Side-chain recognition between a minibinder and an HTH asnC-type domain-containing protein

A phenylalanine projected from a strand of the target, close to a helix bearing both oily and polar side chains. Together, that strand and helix formed most of the site offered to an 88-residue minibinder by the target, an HTH asnC-type domain-containing protein from the Bacteroidota/Chlorobiota group. All structures and effects on binding were computed rather than measured, reflecting how a prediction model judged each interface.

Target sequence: MKPLDEIDRKLLNVLQSNSRITIRELSEKLHLSTTPIHERIKKLEKNGFIKQYITLVDPKLFGKRLIAYVSVSLNKHTKEAIEEFEKEMDKMDEVMECYYISGNIDFLLKVYCTDMDDFHNFVTTKFSTIGNISQFVSSFVMTEVKVKHQFKL

Starting binder sequence: MTELERIIEELEKIRGILEGVSPDDDSIDALDFIRASYEVAKSHIVSYFRERGRKPEVLKYELKGGRIPLEDALSFVRRALEELRGEQ

Predicted complex (target, then binder):
Amino acid sequence: MKPLDEIDRKLLNVLQSNSRITIRELSEKLHLSTTPIHERIKKLEKNGFIKQYITLVDPKLFGKRLIAYVSVSLNKHTKEAIEEFEKEMDKMDEVMECYYISGNIDFLLKVYCTDMDDFHNFVTTKFSTIGNISQFVSSFVMTEVKVKHQFKL
Amino acid sequence: MTELERIIEELEKIRGILEGVSPDDDSIDALDFIRASYEVAKSHIVSYFRERGRKPEVLKYELKGGRIPLEDALSFVRRALEELRGEQ
């Protein structure tokens, strides 16, 4: 079934805000019996509208207070060189996001560290050891003005 | 810990790291680190004063350009620390 109906949208909006909500609570909230709700959720999972369930933790409670966005330009842009860089980024736990982007820059990374000392160490002992980097520019997040994980449907 | 104390602590860490950079190091990672460290230090002191309707005096020594010499970055951070400590 391609199209979502209004009940499916309401379910997805609620689940994006609270995935631990029970079928009974959803039944009360949506004024539907539990069986149709369960069936709709299973269908949404099977069809890929629900991609996965994850838990978000507060990085600051674990000392991860520094977020850096690193713009990277490579010397070589062959398929092999790009794939090698991608493999190296996948090995680095500090790199939370890595995007191959359009424009004058090849990659945009999101890096989590504890502080500036930790970031410096990451760069000098791991990141800068990659041989194909032409240039990179680090920008540090001063304030998270808006971070949103939910799609209003 | 107060907002001012936190900012001073951050700039002291930046100064310490910059003091450890070799004056002869012109690698791309050292150049990026020097520039980024200066920009973070400037953002902290400017934001602190702006929230209070003021401008920091250290902005008179604001640096321009893409490549920032290590000594100029250090001088700025040291001046910024002096000014912030005067706010305590």
């Amino acid at each position: 079934m391609k199209p979502l109906d209004e009940i499916d949208r309401k379910l997805l909006n609620v689940l994006q805000s609270n995935s631990r909500i029970t079928i009974r609570e959803l039944s009360e909230k949506l004024h539907l019996s539990t069986t149709p709700i369960h069936e709709r959720i299973k269908k949404l999972e099977k069809n890929g509208f629900i991609k996965q369930y994850i838990t978000l933790v507060d990085p600051k409670l674990f000392g991860k207070r520094l977020i850096a966005y690193v713009s990277v330009s490579l010397n070589k842009h062959t398929k092999e060189a790009i794939e090698e860089f991608e493999k190296e980024m996948d090995k680095m736990d500090e790199v939370m996001e890595c995007y191959y982007i359009s424009g004058n820059i090849d990659f945009l990374l999101k890096v989590y560290c504890t502080d500036m000392d930790d970031f410096h160490n990451f760069v000098t002992t791991k990141f800068s050891t990659i041989g194909n980097i032409s240039q990179f520019v680090s920008s540090f997040v001063m304030t998270e003005v808006k971070v949103k994980h939910q799609f209003k449907l | 810990m107060t907002e001012l104390e936190r900012i001073i602590e951050e700039l002291e860490k930046i100064r310490g790291i910059l003091e450890g950079v070799s004056p002869d190091d012109d690698s791309i990672d050292a150049l990026d680190f020097i520039r980024a460290s200066y920009e973070v230090a400037k953002s902290h002191i400017v934001s602190y004063f702006r929230e209070r309707g003021r401008k920091p005096e250290v902005l008179k020594y604001e640096l321009k350009g893409g490549r920032i010499p290590l000594e100029d970055a250090l001088s700025f951070v040291r001046r910024a620390l002096e000014e912030l400590r005067g706010e305590q």

In the starting model, the binder's first helix lay against the target helix, where Lys13 formed a salt bridge with target Asp115 and Ile17 touched target Met116, Asp117 and His120. The second helix supplied the rest. Its Asp29 and Phe33 reached the target helix, while Ile28, Asp32 and Arg35 faced the strand. Farther along, Ala36 and Val40 met target Phe140, and Ser43 and His44 met target Met142. Each variant made one change to the working design, meaning the best design up to that point.

Tyrosine in place of Ser43 was predicted to be tolerated, with no clear gain or loss. The serine rested against target Met142, in a loop at one end of the site, and the much larger ring found only the same partner. The working design kept its serine.

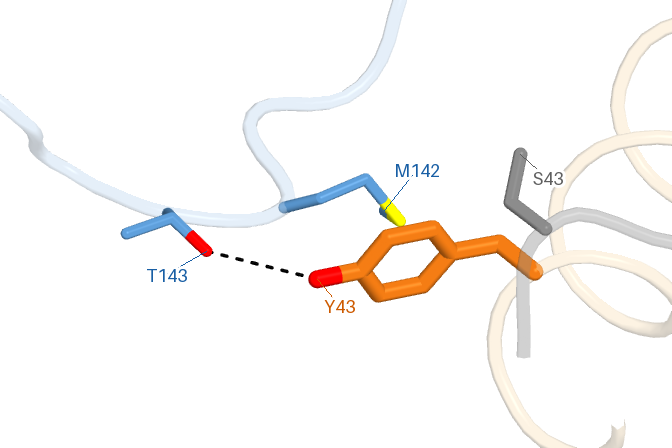
Tyrosine (orange) in place of binder Ser43 (gray), with target Met142 and Thr143 in blue. These views use one predicted model apiece and draw its polar contacts as dashes; some don't hold up in repeat predictions, and the text doesn't count them.

Tyrosine in place of Val21 produced a large increase in predicted affinity. The valine, in the loop after the first helix, had no consistent contact with the target, whereas tyrosine reached far enough to form a hydrogen bond with target His120. The first helix also adjusted: Glu10 came against target Met116, Lys13 settled against target Asp115 and Asp117, and Ile17 lost touch with Met116. The new bond probably contributed, although its effect could not be separated from these shifts. Tyr21 was carried forward.

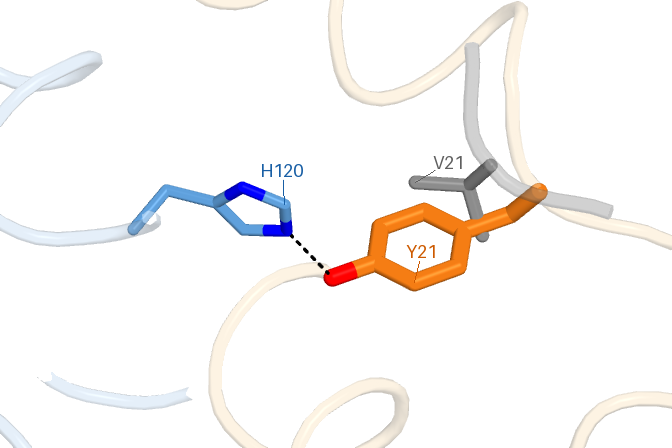
Tyrosine in place of binder Val21, shown with target His120.

With phenylalanine in place of Asp29, the modelled interface improved. The aspartate, on the second helix, had touched target Val123 and hydrogen-bonded to Ser128. The ring gave up that bond but lay against target Val123, Phe127, Ser128 and Phe136, spanning helix and strand. Burying a carboxylate among such largely nonpolar neighbours is costly, so an aromatic side chain was plausibly the better match. Phe29 joined the working design.

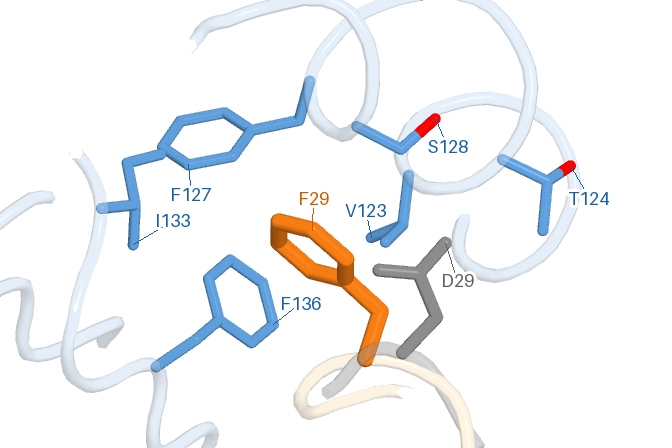
Phenylalanine in place of binder Asp29, among target residues including Val123, Phe127, Ser128 and Phe136.

Valine in place of Ile17 left predicted affinity about the same. Though one carbon smaller, it maintained the contacts with target Asp117 and His120. Elsewhere, binder Tyr21 leaned against His120 and binder Val40 reached target Met116, without evident benefit. Ile17 was retained.

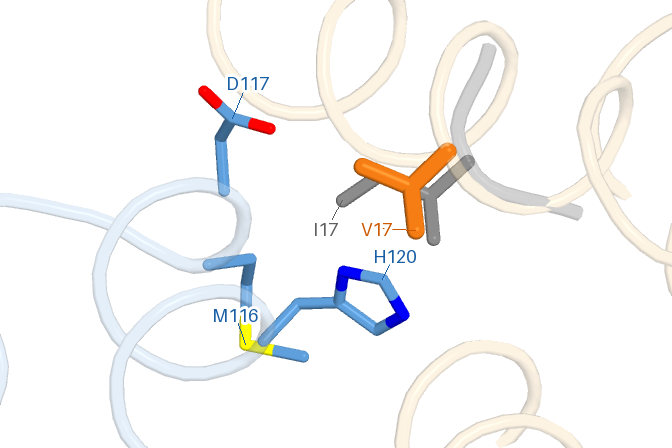
Valine in place of binder Ile17, with target Met116, Asp117 and His120.

Arginine in place of Ile28 was predicted to be damaging. In the working design, this isoleucine near the start of the second helix rested on target Ile133. Arginine instead formed a hydrogen bond to the backbone of Ile133 and lay along target Ser134. That bond apparently did not repay the loss of a hydrophobic contact and the cost of drawing a charged group partly out of water. The change was dropped.

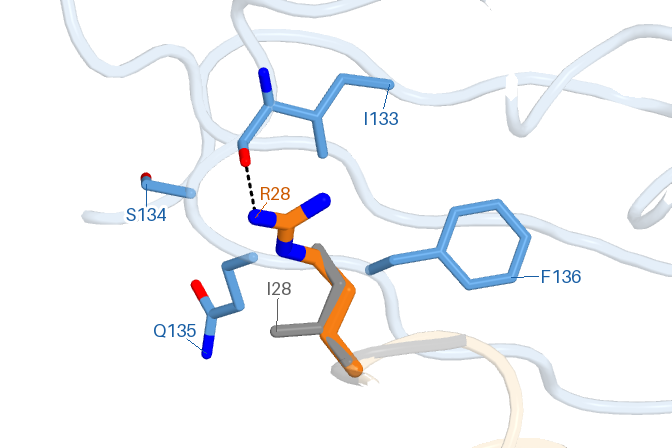
Arginine in place of binder Ile28, beside target Ile133, Ser134, Gln135 and Phe136.

Asparagine in place of Tyr21 decreased predicted affinity. It only grazed target His120, and the hydrogen bond disappeared. Binder Glu10 also drew back from target Met116, and new contacts made by binder Ile17, Phe29 and Val40 did not compensate. Since both valine and asparagine fared worse than tyrosine, the position seemed to need reach, which polarity alone could not replace. Tyr21 stayed.

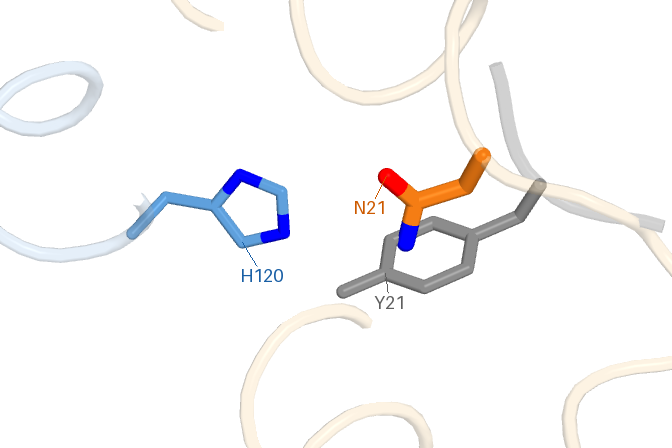
Asparagine in place of binder Tyr21, shown with target His120.

Phenylalanine in place of Ser37 was predicted to be neutral. The serine, on the second helix, had only brushed target Met116, while the ring engaged Met116, Phe119, His120 and Phe140. At the same time, binder Phe33 left Met116 and met target Val123 and Thr124. The two binder rings may have competed for the same surface, so that the added bulk mostly redistributed the packing. The working design was unaltered.

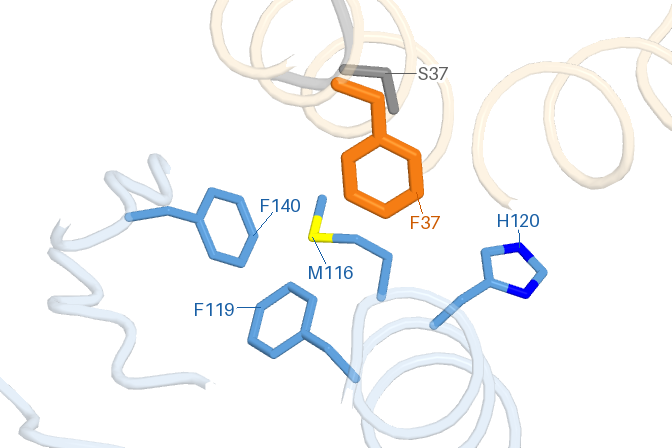
Phenylalanine in place of binder Ser37, with target Met116, Phe119, His120 and Phe140.

With glycine in place of Lys13, the modelled interface neither improved nor deteriorated appreciably. The salt bridge to target Asp115 and the contact with Asp117 both vanished, while binder Tyr21 gained packing against target His120. Salt bridges near solvent often contribute little, because water solvates the separated charges well, and that may have applied here. Lys13 remained.

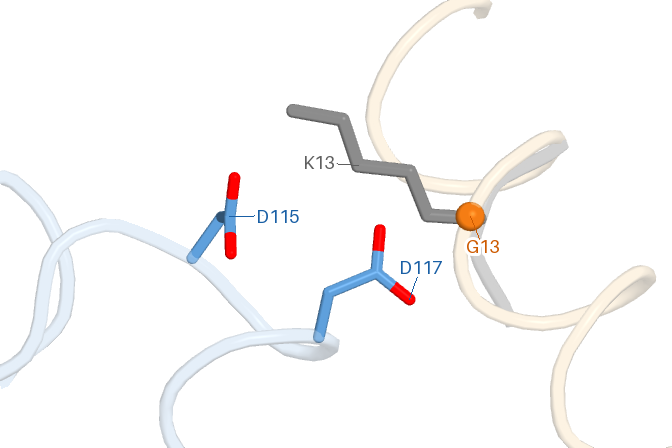
Glycine in place of binder Lys13, with target Asp115 and Asp117.

Leucine in place of Ile28 made no clear difference to predicted affinity. It preserved the contact with target Ile133 and extended along Ser134, Gln135 and Phe136. Set beside the arginine variant, this suggested that hydrophobic character mattered more here than exact shape or wider coverage of the strand. The isoleucine was kept.

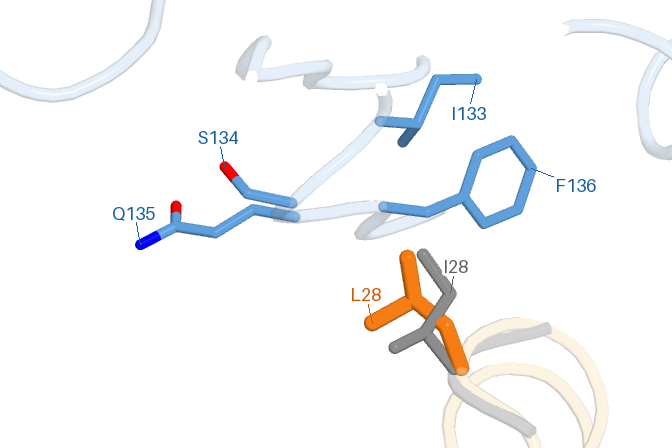
Leucine in place of binder Ile28, beside target Ile133, Ser134, Gln135 and Phe136.

Leucine in place of Ile17 was predicted to be tolerated but brought no advantage, and it was not adopted. It added target Met116 to the existing contacts with Asp117 and His120, and binder Tyr21 again leaned on His120. Valine, isoleucine and leucine thus appeared interchangeable at this point on the first helix.

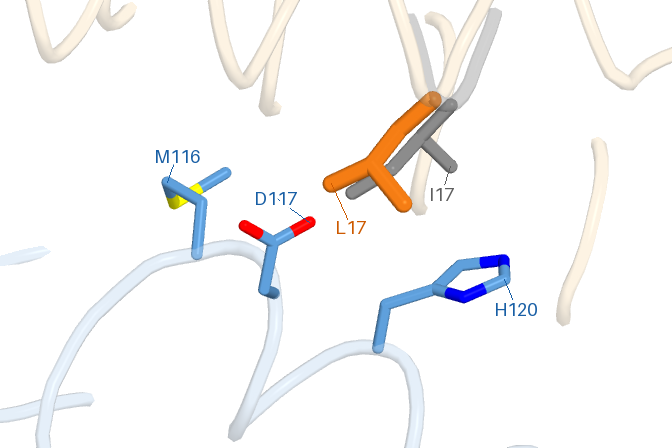
Leucine in place of binder Ile17, with target Met116, Asp117 and His120.

Threonine in place of Glu10 was predicted to be advantageous. The glutamate, on the first helix, had lain against target Met116 and hydrogen-bonded to its backbone. Threonine scarcely reached that residue, and the only contact gained was between binder Ala36 and target Ser138. The contacts did not readily explain the result, though removing a negative charge near target Asp115 and Asp117 may have helped. Thr10 entered the working design.

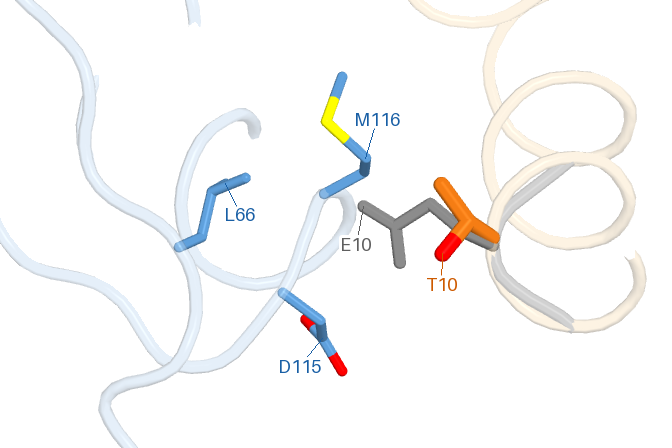
Threonine in place of binder Glu10, with target Leu66, Asp115 and Met116.

With leucine in place of Phe29, the modelled interface deteriorated. Leucine still met target Val123, Ser128 and Phe136 but fell short of Phe127. Binder Ile28 also slid from target Ile133 to Ser134, and binder Ala36 parted from target Ser138. Hydrophobicity alone seemed insufficient, with the larger, flat ring filling this patch better. Phe29 was retained.

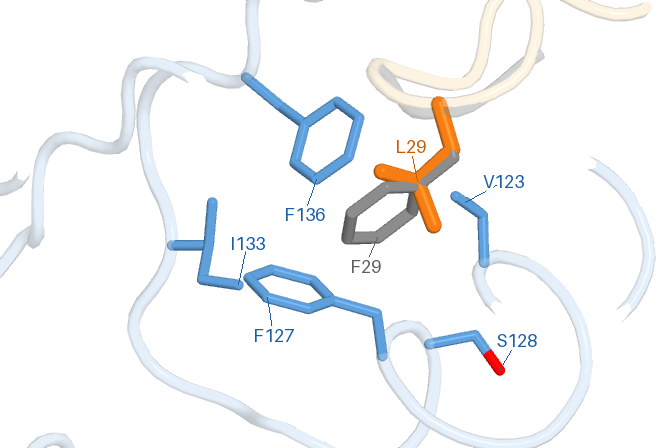
Leucine in place of binder Phe29, among target Val123, Phe127, Ser128, Ile133 and Phe136.

Isoleucine in place of Asp32 decreased predicted affinity sharply. From the second helix, the aspartate had lain along target Phe136, Val137 and Ser138 and hydrogen-bonded to both the backbone and the side chain of Ser138. With isoleucine, the binder could not be placed reliably on the target, so no new contacts could be described. A branched hydrocarbon cannot form those bonds, which probably held the helix in register with the strand. The working design kept Asp32.

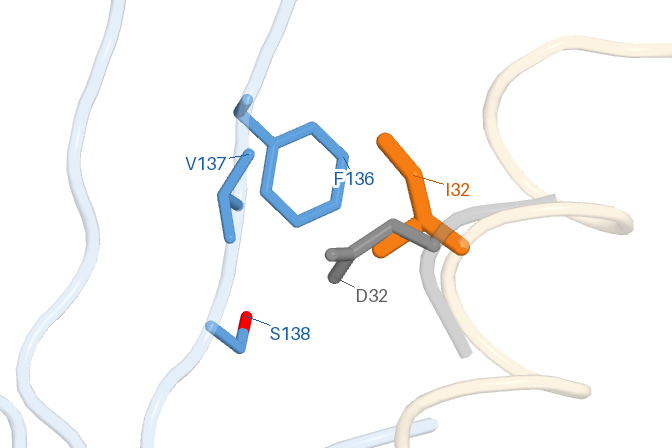
Isoleucine in place of binder Asp32, with target Phe136, Val137 and Ser138.

Lysine in place of Arg35 left predicted affinity essentially level. The arginine had donated a hydrogen bond to the backbone of target Ser138, whereas lysine found no lasting partner, and binder Phe29 lost contact with target Phe127. The arginine's bond therefore looked dispensable, and losing the Phe127 contact did not always carry a penalty. The change was not taken up.

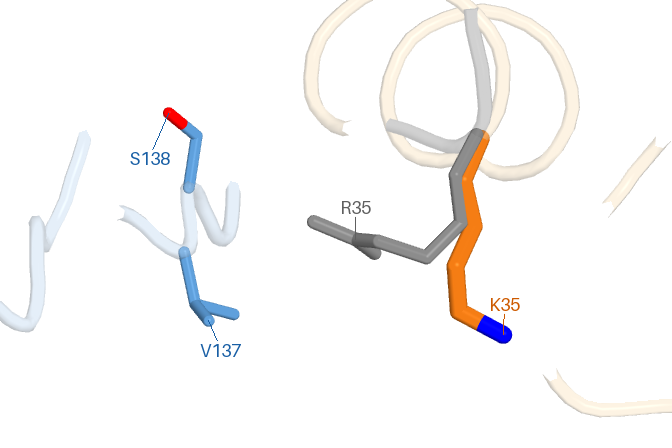
Lysine in place of binder Arg35, with target Val137 and Ser138.

Serine in place of Phe29 was predicted to be damaging. Of the ring's partners, only target Phe136 remained, and binder Ile28 lost its contact with target Ile133. Like aspartate and leucine, serine presumably covered the nonpolar patch less well than phenylalanine, which stayed.

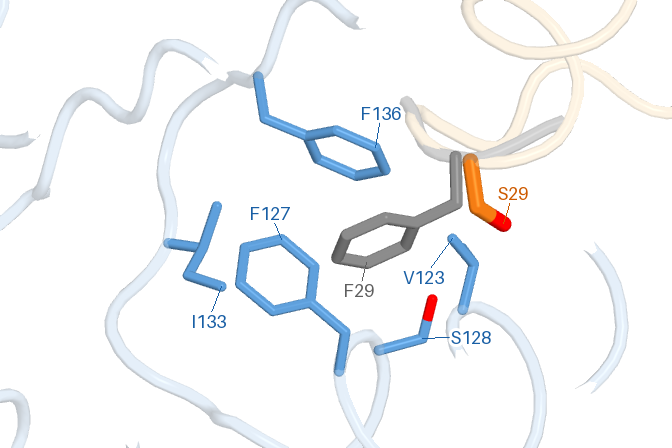
Serine in place of binder Phe29, among target Val123, Phe127, Ser128, Ile133 and Phe136.

The best design overall carried threonine in place of Glu10, tyrosine in place of Val21 and phenylalanine in place of Asp29. Its interface was modelled with confidence, and its predicted affinity was far above that of the starting design.

Final binder sequence: MTELERIIETLEKIRGILEGYSPDDDSIFALDFIRASYEVAKSHIVSYFRERGRKPEVLKYELKGGRIPLEDALSFVRRALEELRGEQ

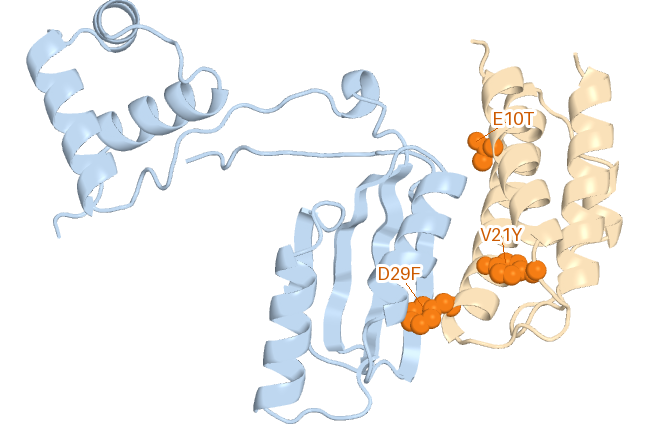
The final complex, with the target in pale blue, the binder in pale orange and the changed side chains Thr10, Tyr21 and Phe29 as orange spheres.

Against this target, the predictions favored a binder with aspartate at position 32 to hydrogen-bond with target Ser138, tyrosine at 21 to reach target His120, and an aromatic ring at 29 to fill the patch formed by target Val123, Phe127 and Phe136. In support, they favored isoleucine or leucine at binder position 28, beside target Ile133, and threonine over glutamate at 10. Binder Phe33, Ala36, Val40 and His44 also lined the interface but were never varied. Position 17 accepted each aliphatic residue tried, the polar contacts of Lys13 and Arg35 could each be spared, and rings at 37 or 43 added no predicted benefit. The choices to avoid were a short side chain at 21, arginine at 28, a smaller or charged residue at 29 and, above all, a hydrophobic replacement such as isoleucine for the aspartate at 32.